An exposed β-sheet is a demanding surface to bind: its aromatic and aliphatic side chains lie among polar and charged ones, so a binder must cover the former without stranding the latter away from water. Such a site is presented by the target considered here, a phage head closure protein from Bacteroidaceae.

The target sequence, which may represent a single domain, is: MRAGDLNERVTFQKKTTEKSDFGGSSVTWVDDFSTNATVTFRNGQRLLDSKEIFNQYIFAFYIRIFHKVDESMRIIYDGKKYKILSIYKNKAIQAIEIIGELINE

The starting antibody Fv is: VH: EVQLLESGGGLVRPGGSLRLSCAASEFSNEIVFMVWVRQAPGKGLEWVSAIMTQMPLTYYADSVKSRFTISRDNSKNTLYLQMNSLRAEDTAVYYCARQDVNNGFYIELWGRGTLVTVSS VL: QSVLTQPPSVSAAPGQKVAVSCSGSSSNIGAYYVSWYQQLPGTAPKLLIYDNNKRPSGIPDRFSGSKSGTSATLGITGLQTGDEADYYCGTTGDPNVETVFGGGTRLTVL

In silico complex, binder last:
């Protein structure tokens, strides 16, 4: 069925590679699409299996299954950035589950 | 040290509404959950609702969904619980609390509680 | 009825020791850390044990916690009359945010 209530707004960004001022490569992020999503906190203990990574904030993002998403993208939600850790297309509920880690700058 | 102080409890008839407040001495720059936990007279603890301090994520126990609304005002370091369509089984002491999510998942800090009585 | 099962009461004399059990399942205690809360008569609960076996600052080492499989245990040694309270275990519920509590165990110090 559905992935639940899609009451949050998220933006997916793709990276581009550009030359830096120092002659190296740098990453620039550009918006690809925005969509409604279910967003929830996920307790990271089960995902990480290690006590030294319990300090990470892990979130699940559920969007409709027709979107194109890959692990090279990142998510913007409520002004915060999330690194994509995994993507699972769940045909049973017609949704994509994306596990994201909050990026602390 | 962070302190939590609830207010707004009282006597209300079934079907009525009540708004609880929780003043925090600081709301936190860290990502935590502010939570409501209740305890009916002579009974155990029941988690009711939670909201993240830095994001608009809210969570509700099934027993209160659609009737209760949790909210916060970060500029005032204040947590709220709007309770509508109150029932006798909502009678309890309501605790404001802070739930740590960084290294585990536990309620690190509790307020003193405020009593809500739903009675004819 | 509580997802986590605790005995309704335990008792022992001053100076003795007790254990308070908390039984759950593979989806809660088996998967997540356990916390313990002490509620003295007429007061709010307070955190006693977190991350299965750690004590917050100010909690004496005569309070201990452990977890095995789908069960957790609070140990209290050197019982004092001031330890007379209700004790609750807690862990993560289904939505990963909700705390589920045991039904509570009343400790009487005789």

Numbering is sequential along each chain, and binder residues are labelled VH or VL. All structures, and all gains, losses and neutral effects, are computed rather than measured. Each candidate is made from, and compared with, the best design so far, termed the parent.

The first candidate is VH Leu57Ala/Val101Ala. In CDR-H2, VH Leu57 rests against target Val39, Phe59 and Tyr77, while in CDR-H3, VH Val101 meets target Phe41 and Tyr57. Put simply, the pair is predicted to make the binder hold far less tightly. No reliable complex emerges, plausibly because both truncations remove nonpolar surface from the interface.

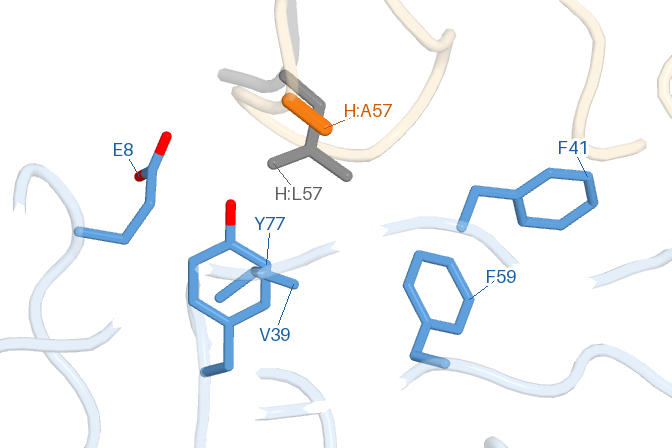
VH Leu57Ala is shown near target Val39, Phe59 and Tyr77, with the old side chain gray, the new one orange and target residues blue. Here and below, any dashes link polar atoms that lie close in one sampled model; the discussion ignores those that don't recur across predictions.

In VH Phe105Asn/VL Pro95His, the CDR-H3 phenylalanine being replaced lies against target Phe41, which the CDR-L3 proline only grazes. Carrying these changes, the binder is essentially unchanged in predicted binding, and the parent stays. The asparagine makes no persistent contact, the histidine remains marginal, and VH Asn102 gains a hydrogen bond to the backbone of target Gln45. The lost aromatic contact seems either dispensable or compensated.

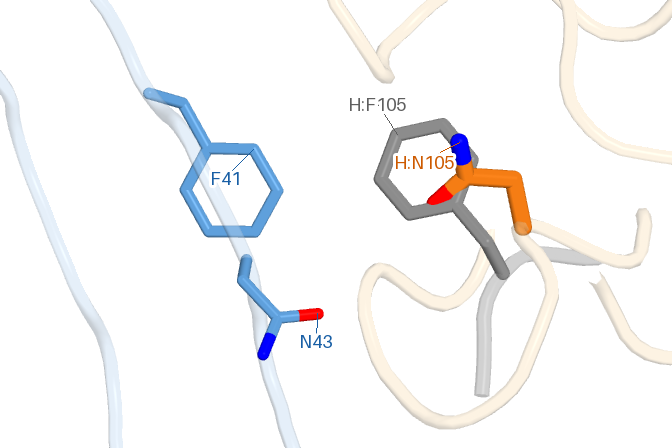
VH Phe105Asn is shown with target Phe41 and Asn43.

VH Leu57Phe/Phe105Asn removes the same ring while enlarging the leucine that touches target Val39, Phe59 and Tyr77. Binding is expected to decrease sharply relative to the parent. The binder cannot be placed with confidence; since the asparagine is tolerated in the preceding candidate, suspicion falls on a poorly fitting ring at VH 57.

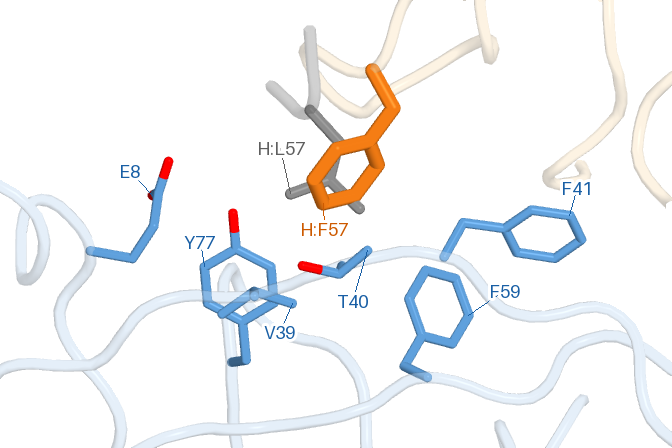
VH Leu57Phe is shown with target Val39, Phe59 and Tyr77.

VH Leu57Arg/VL Thr92Leu alters that leucine along with a CDR-L3 threonine that has no lasting target contact. There is reason to expect much weaker binding. No dependable arrangement is found, and the cost of burying a charge among nonpolar side chains is a likely cause.

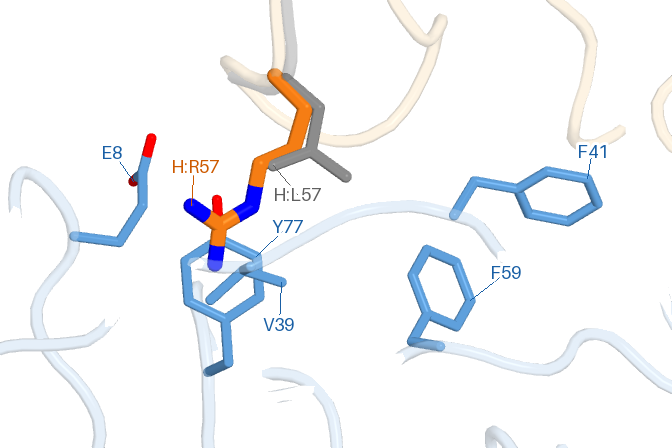
VH Leu57Arg is superimposed on the parent's pose near target Val39, Phe59 and Tyr77.

VH Met55Leu/Asn103Gly replaces a CDR-H2 methionine lying against target Phe59, Tyr77 and Lys80, and a CDR-H3 asparagine without a steady partner. The binding outlook is likely positive, and this candidate becomes the parent. The leucine keeps the methionine's contacts and adds target Asp78, while the glycine brushes target Gln45 and Ile53. A less flexible hydrophobic side chain and a more adaptable CDR-H3 backbone may each help, but their effects cannot be separated.

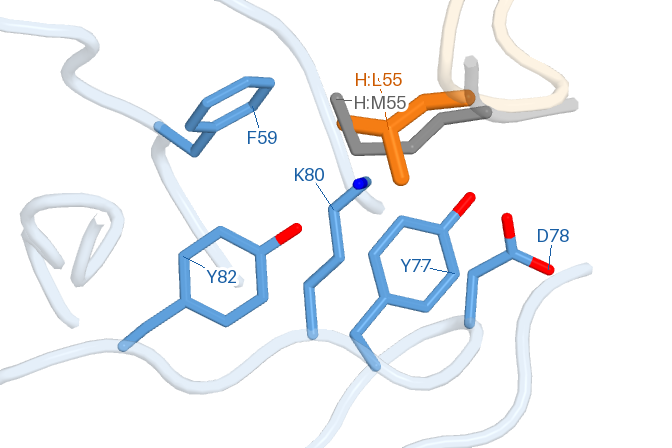
VH Met55Leu is shown with target Phe59, Tyr77, Asp78 and Lys80.

VH Leu57Pro/Val101Pro substitutes the leucine, now touching target Thr40 as well as Val39, Phe59 and Tyr77, and the valine on target Phe41 and Tyr57. In short, the modelled binder sticks far less tightly. Its position is unresolved, but proline restricts the backbone and removes an amide hydrogen, which could distort either loop.

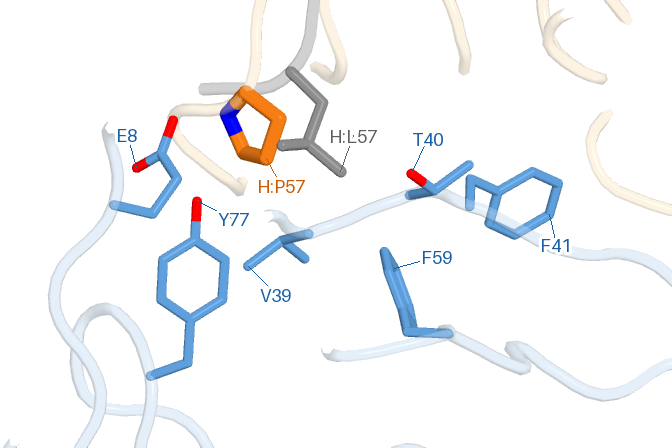
VH Leu57Pro is shown with target Val39, Thr40, Phe59 and Tyr77.

VH Met52Asn/VL Val97Trp changes a CDR-H2 methionine spanning target Phe41 and Phe59, and a CDR-L3 valine at the edge of that Phe41. With both changes, predicted binding is severely impaired. New contacts cannot be assigned. A polar amide may suit the aromatic surface poorly, or the indole may crowd it.

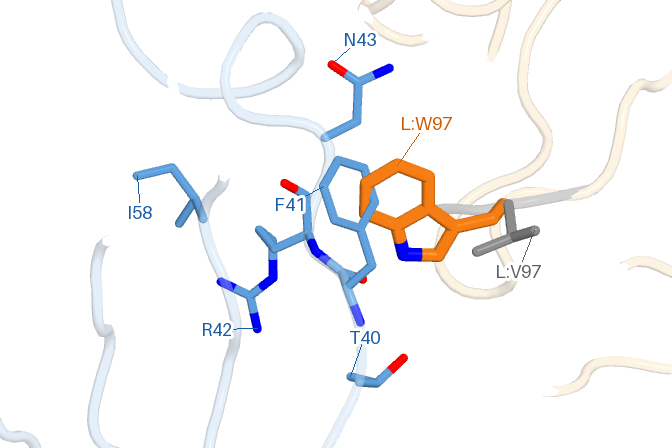
VL Val97Trp is superimposed on the parent's pose near target Phe41, Arg42 and Asn43.

In VH Ile31Leu/Gln54Tyr, the original CDR-H1 isoleucine contacts target Tyr57, and the CDR-H2 glutamine skims target Asp78 and Lys80. Binding is expected to fall far below that of the parent. Without a trustworthy complex, altered branching at VH 31 and added bulk at VH 54 remain equally tentative explanations.

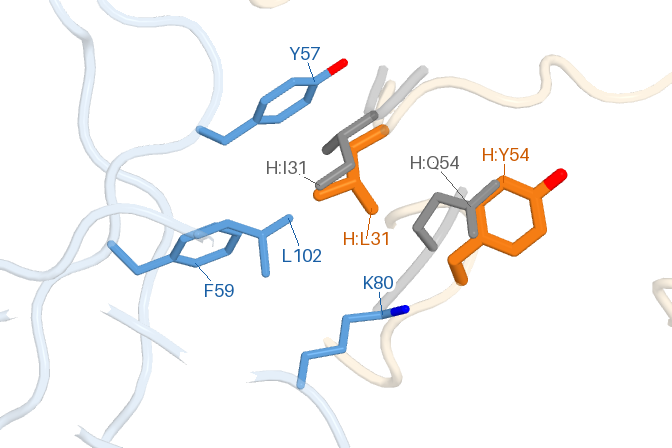
VH Ile31Leu/Gln54Tyr is shown with target Tyr57, Phe59, Lys80 and Leu102.

VH Phe33Ala/VL Tyr32Phe removes a CDR-H1 ring that meets target Phe41, and the hydroxyl of a CDR-L1 tyrosine lying against target Asn43 and Arg46. The calculations point to much weaker binding. The alanine has no stable contact, and the new phenylalanine only grazes target Gln45. VH Met52, Tyr59 and Val101 also lose interactions with target Phe59, Thr40 and Tyr57, respectively, suggesting that the removed groups help seat the wider interface.

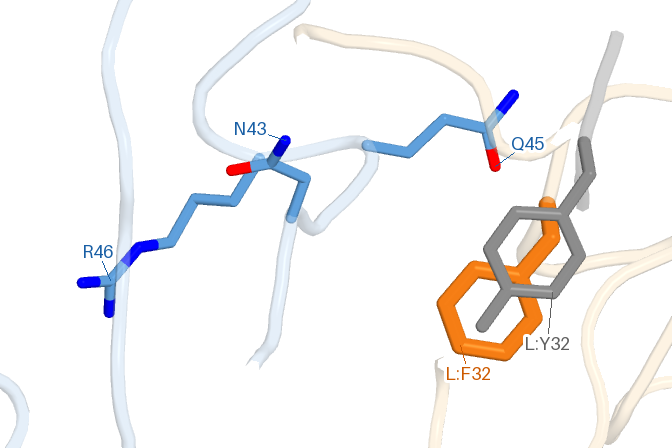
VL Tyr32Phe is shown with target Asn43, Gln45 and Arg46.

VH Leu57Phe/VL Asn96Leu revisits the leucine on target Val39, Thr40, Phe59 and Tyr77, together with a CDR-L3 asparagine lacking persistent contacts. The predicted outlook for binding is strongly negative. Again no convincing complex forms, and the same result with a different companion change strengthens the inference that phenylalanine fits VH 57 poorly.

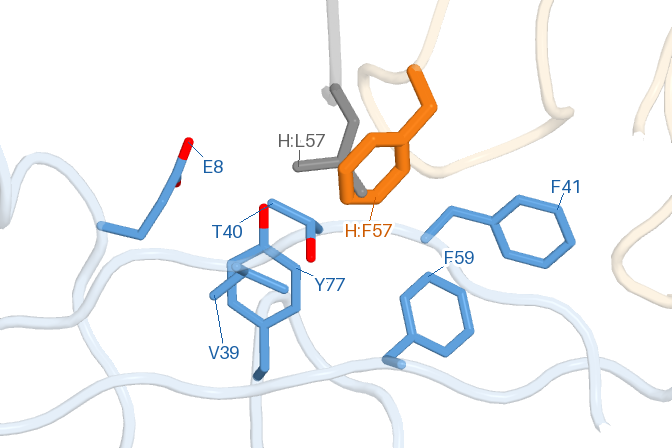
VH Leu57Phe is shown among target Val39, Thr40, Phe59 and Tyr77.

VH Leu55Tyr/Phe105Val exchanges the leucine on target Phe59, Tyr77, Asp78 and Lys80, and the phenylalanine on target Phe41. Put simply, the binder is predicted to attach far less tightly. The tyrosine gives up target Asp78 but contacts and hydrogen-bonds to target Tyr82; the valine scarcely reaches target Asn43, whose backbone gains a hydrogen bond with VL Asn96. Meanwhile, VH Pro56 leaves target Tyr77 and VH Val101 leaves target Tyr57, so the new hydrogen bonds apparently do not repay the disturbed packing.

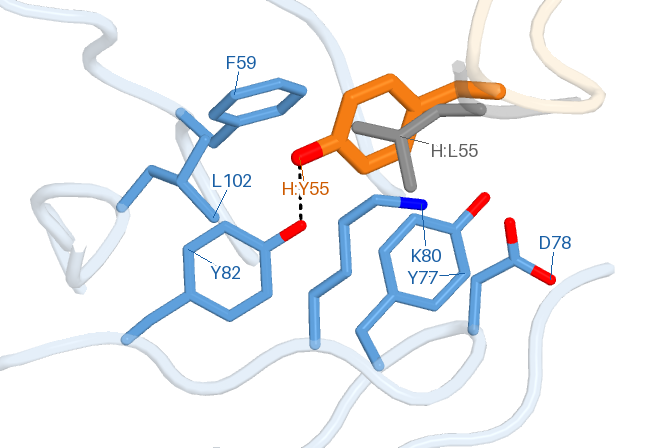
VH Leu55Tyr is shown with target Phe59, Tyr77, Lys80 and Tyr82.

VH Asn29Ser/Phe105Leu alters a CDR-H1 asparagine with no regular target partner and, again, the ring on target Phe41. Carrying this pair, the binder is improved in predicted binding and becomes the parent. The serine remains unengaged, while the leucine preserves the contact with target Phe41. A smaller nonpolar group may fit more easily, although the contacts do not explain the gain.

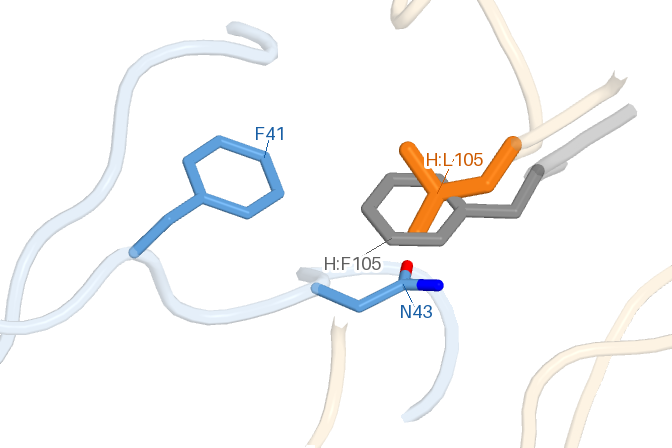
VH Phe105Leu is shown with target Phe41 and Asn43.

VH Tyr59Leu/Gly103Gln replaces a CDR-H2 tyrosine that hydrogen-bonds to target Thr40 and the backbone of Phe41, and the glycine now brushing target Gln45 and Gln56. Binding is expected to drop steeply relative to the parent. No secure placement is obtained. A leucine side chain cannot form those hydrogen bonds, and glutamine may also hinder CDR-H3.

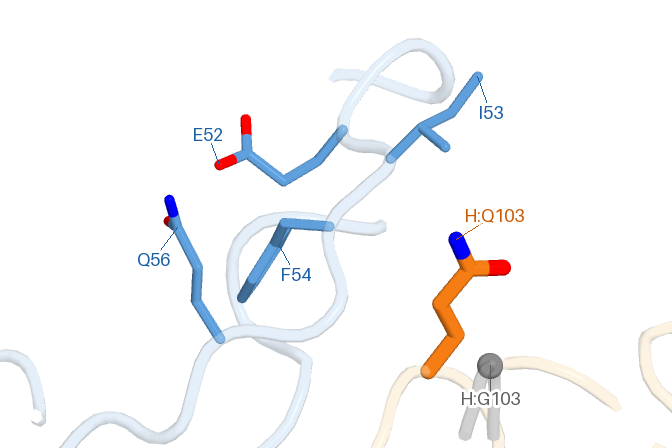
VH Gly103Gln is shown with target Glu52, Ile53, Phe54 and Gln56.

VH Tyr59Trp/Gly103Ala replaces the same hydrogen-bonding tyrosine and lightly engaged glycine with an indole and a methyl side chain. There is reason to expect far weaker binding. The tryptophan lies against target Phe41 without the hydrogen bonds, and the alanine just reaches target Gln45. VH Leu57, VH Leu105 and VL Tyr32 lose target Thr40, Phe41 and Asn43, respectively. Aromatic packing seems no substitute for the tyrosine's polar bonds, though losing glycine may contribute in both candidates.

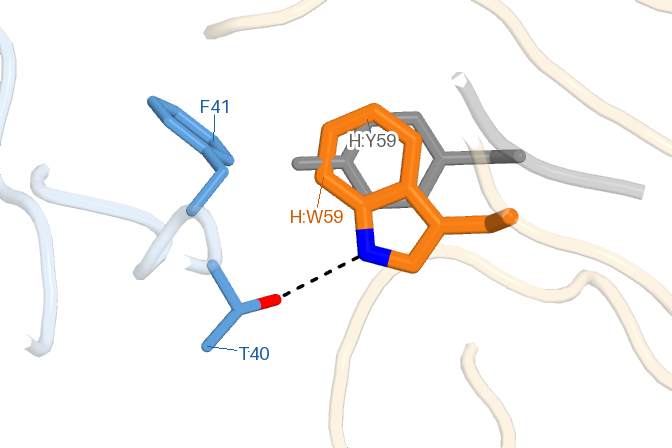
VH Tyr59Trp is shown with target Thr40 and Phe41.

VL Tyr33Asp/Pro95Leu changes a CDR-L1 tyrosine that rests on target Gln45 and hydrogen-bonds to it through its own backbone, and a proline now without steady contact. The binding outlook is likely positive, and both changes are kept. Neither new residue engages the target persistently. Instead, VH Glu30 gains a hydrogen bond to target Asn55, VH Ile31 reaches target Leu102, and VH Asp100 forms a salt bridge with target Arg46. VH Gln54 loses a hydrogen bond to target Lys80, and VH Leu57 and Leu105 lose target Thr40 and Phe41, respectively. The benefit is presumably indirect, arising from a resettling of the loops.

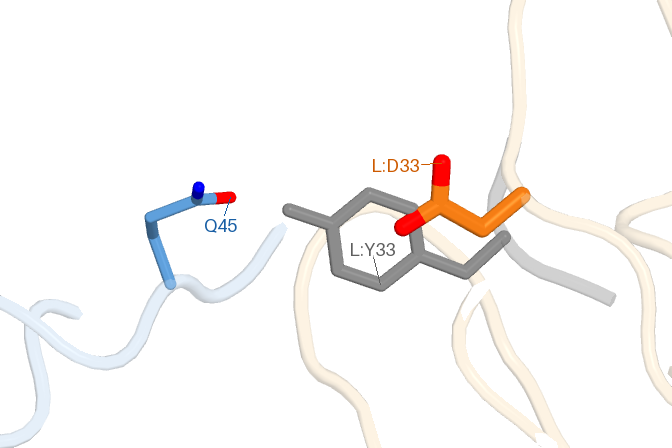
VL Tyr33Asp is shown with target Gln45.

This candidate is the best overall, with predicted binding far better than at the start. It carries VH Asn29Ser/Met55Leu/Asn103Gly/Phe105Leu and VL Tyr33Asp/Pro95Leu, and its interface is modelled with confidence.

Its sequence is: VH: EVQLLESGGGLVRPGGSLRLSCAASEFSSEIVFMVWVRQAPGKGLEWVSAIMTQLPLTYYADSVKSRFTISRDNSKNTLYLQMNSLRAEDTAVYYCARQDVNGGLYIELWGRGTLVTVSS VL: QSVLTQPPSVSAAPGQKVAVSCSGSSSNIGAYDVSWYQQLPGTAPKLLIYDNNKRPSGIPDRFSGSKSGTSATLGITGLQTGDEADYYCGTTGDLNVETVFGGGTRLTVL

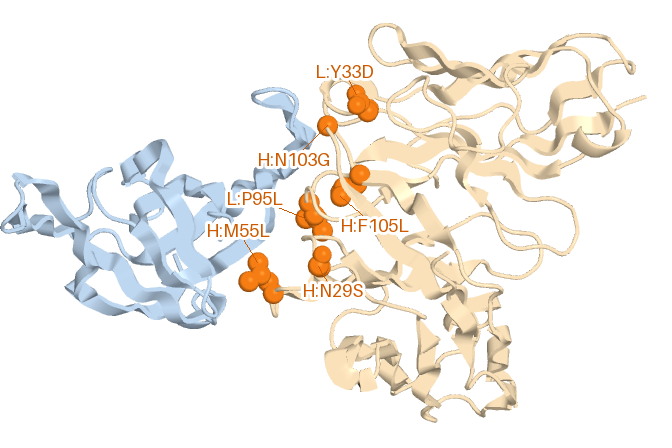
The final complex is shown with the target pale blue, the binder pale orange and side chains differing from the start as orange spheres.

For this target, the predictions favor closely fitted nonpolar cover over the exposed aromatic residues. Leucines at VH 55 and 57 share target Phe59 and Tyr77; VH Phe33, Met52 and Val101 join VL Val97 around target Phe41; and VH Ile31 and Val101 cover target Tyr57. At the polar margin, they favor tyrosine at VH 59 for target Thr40 and the Phe41 backbone, and glycine at VH 103, whose backbone bonds to target Gly44 and Gln45. Acidic and hydrogen-bonding partners, VH Asp100, Asn102 and Tyr106, surround target Arg46, whereas VH 105 need not be aromatic.

The predictions disfavor alanine, proline, arginine or phenylalanine at VH 57, loss of the tyrosine at VH 59, and combinations that strip the nonpolar core or add large rings around it. Because every change is tested in a pair, these preferences remain inferences, best supported at VH 57.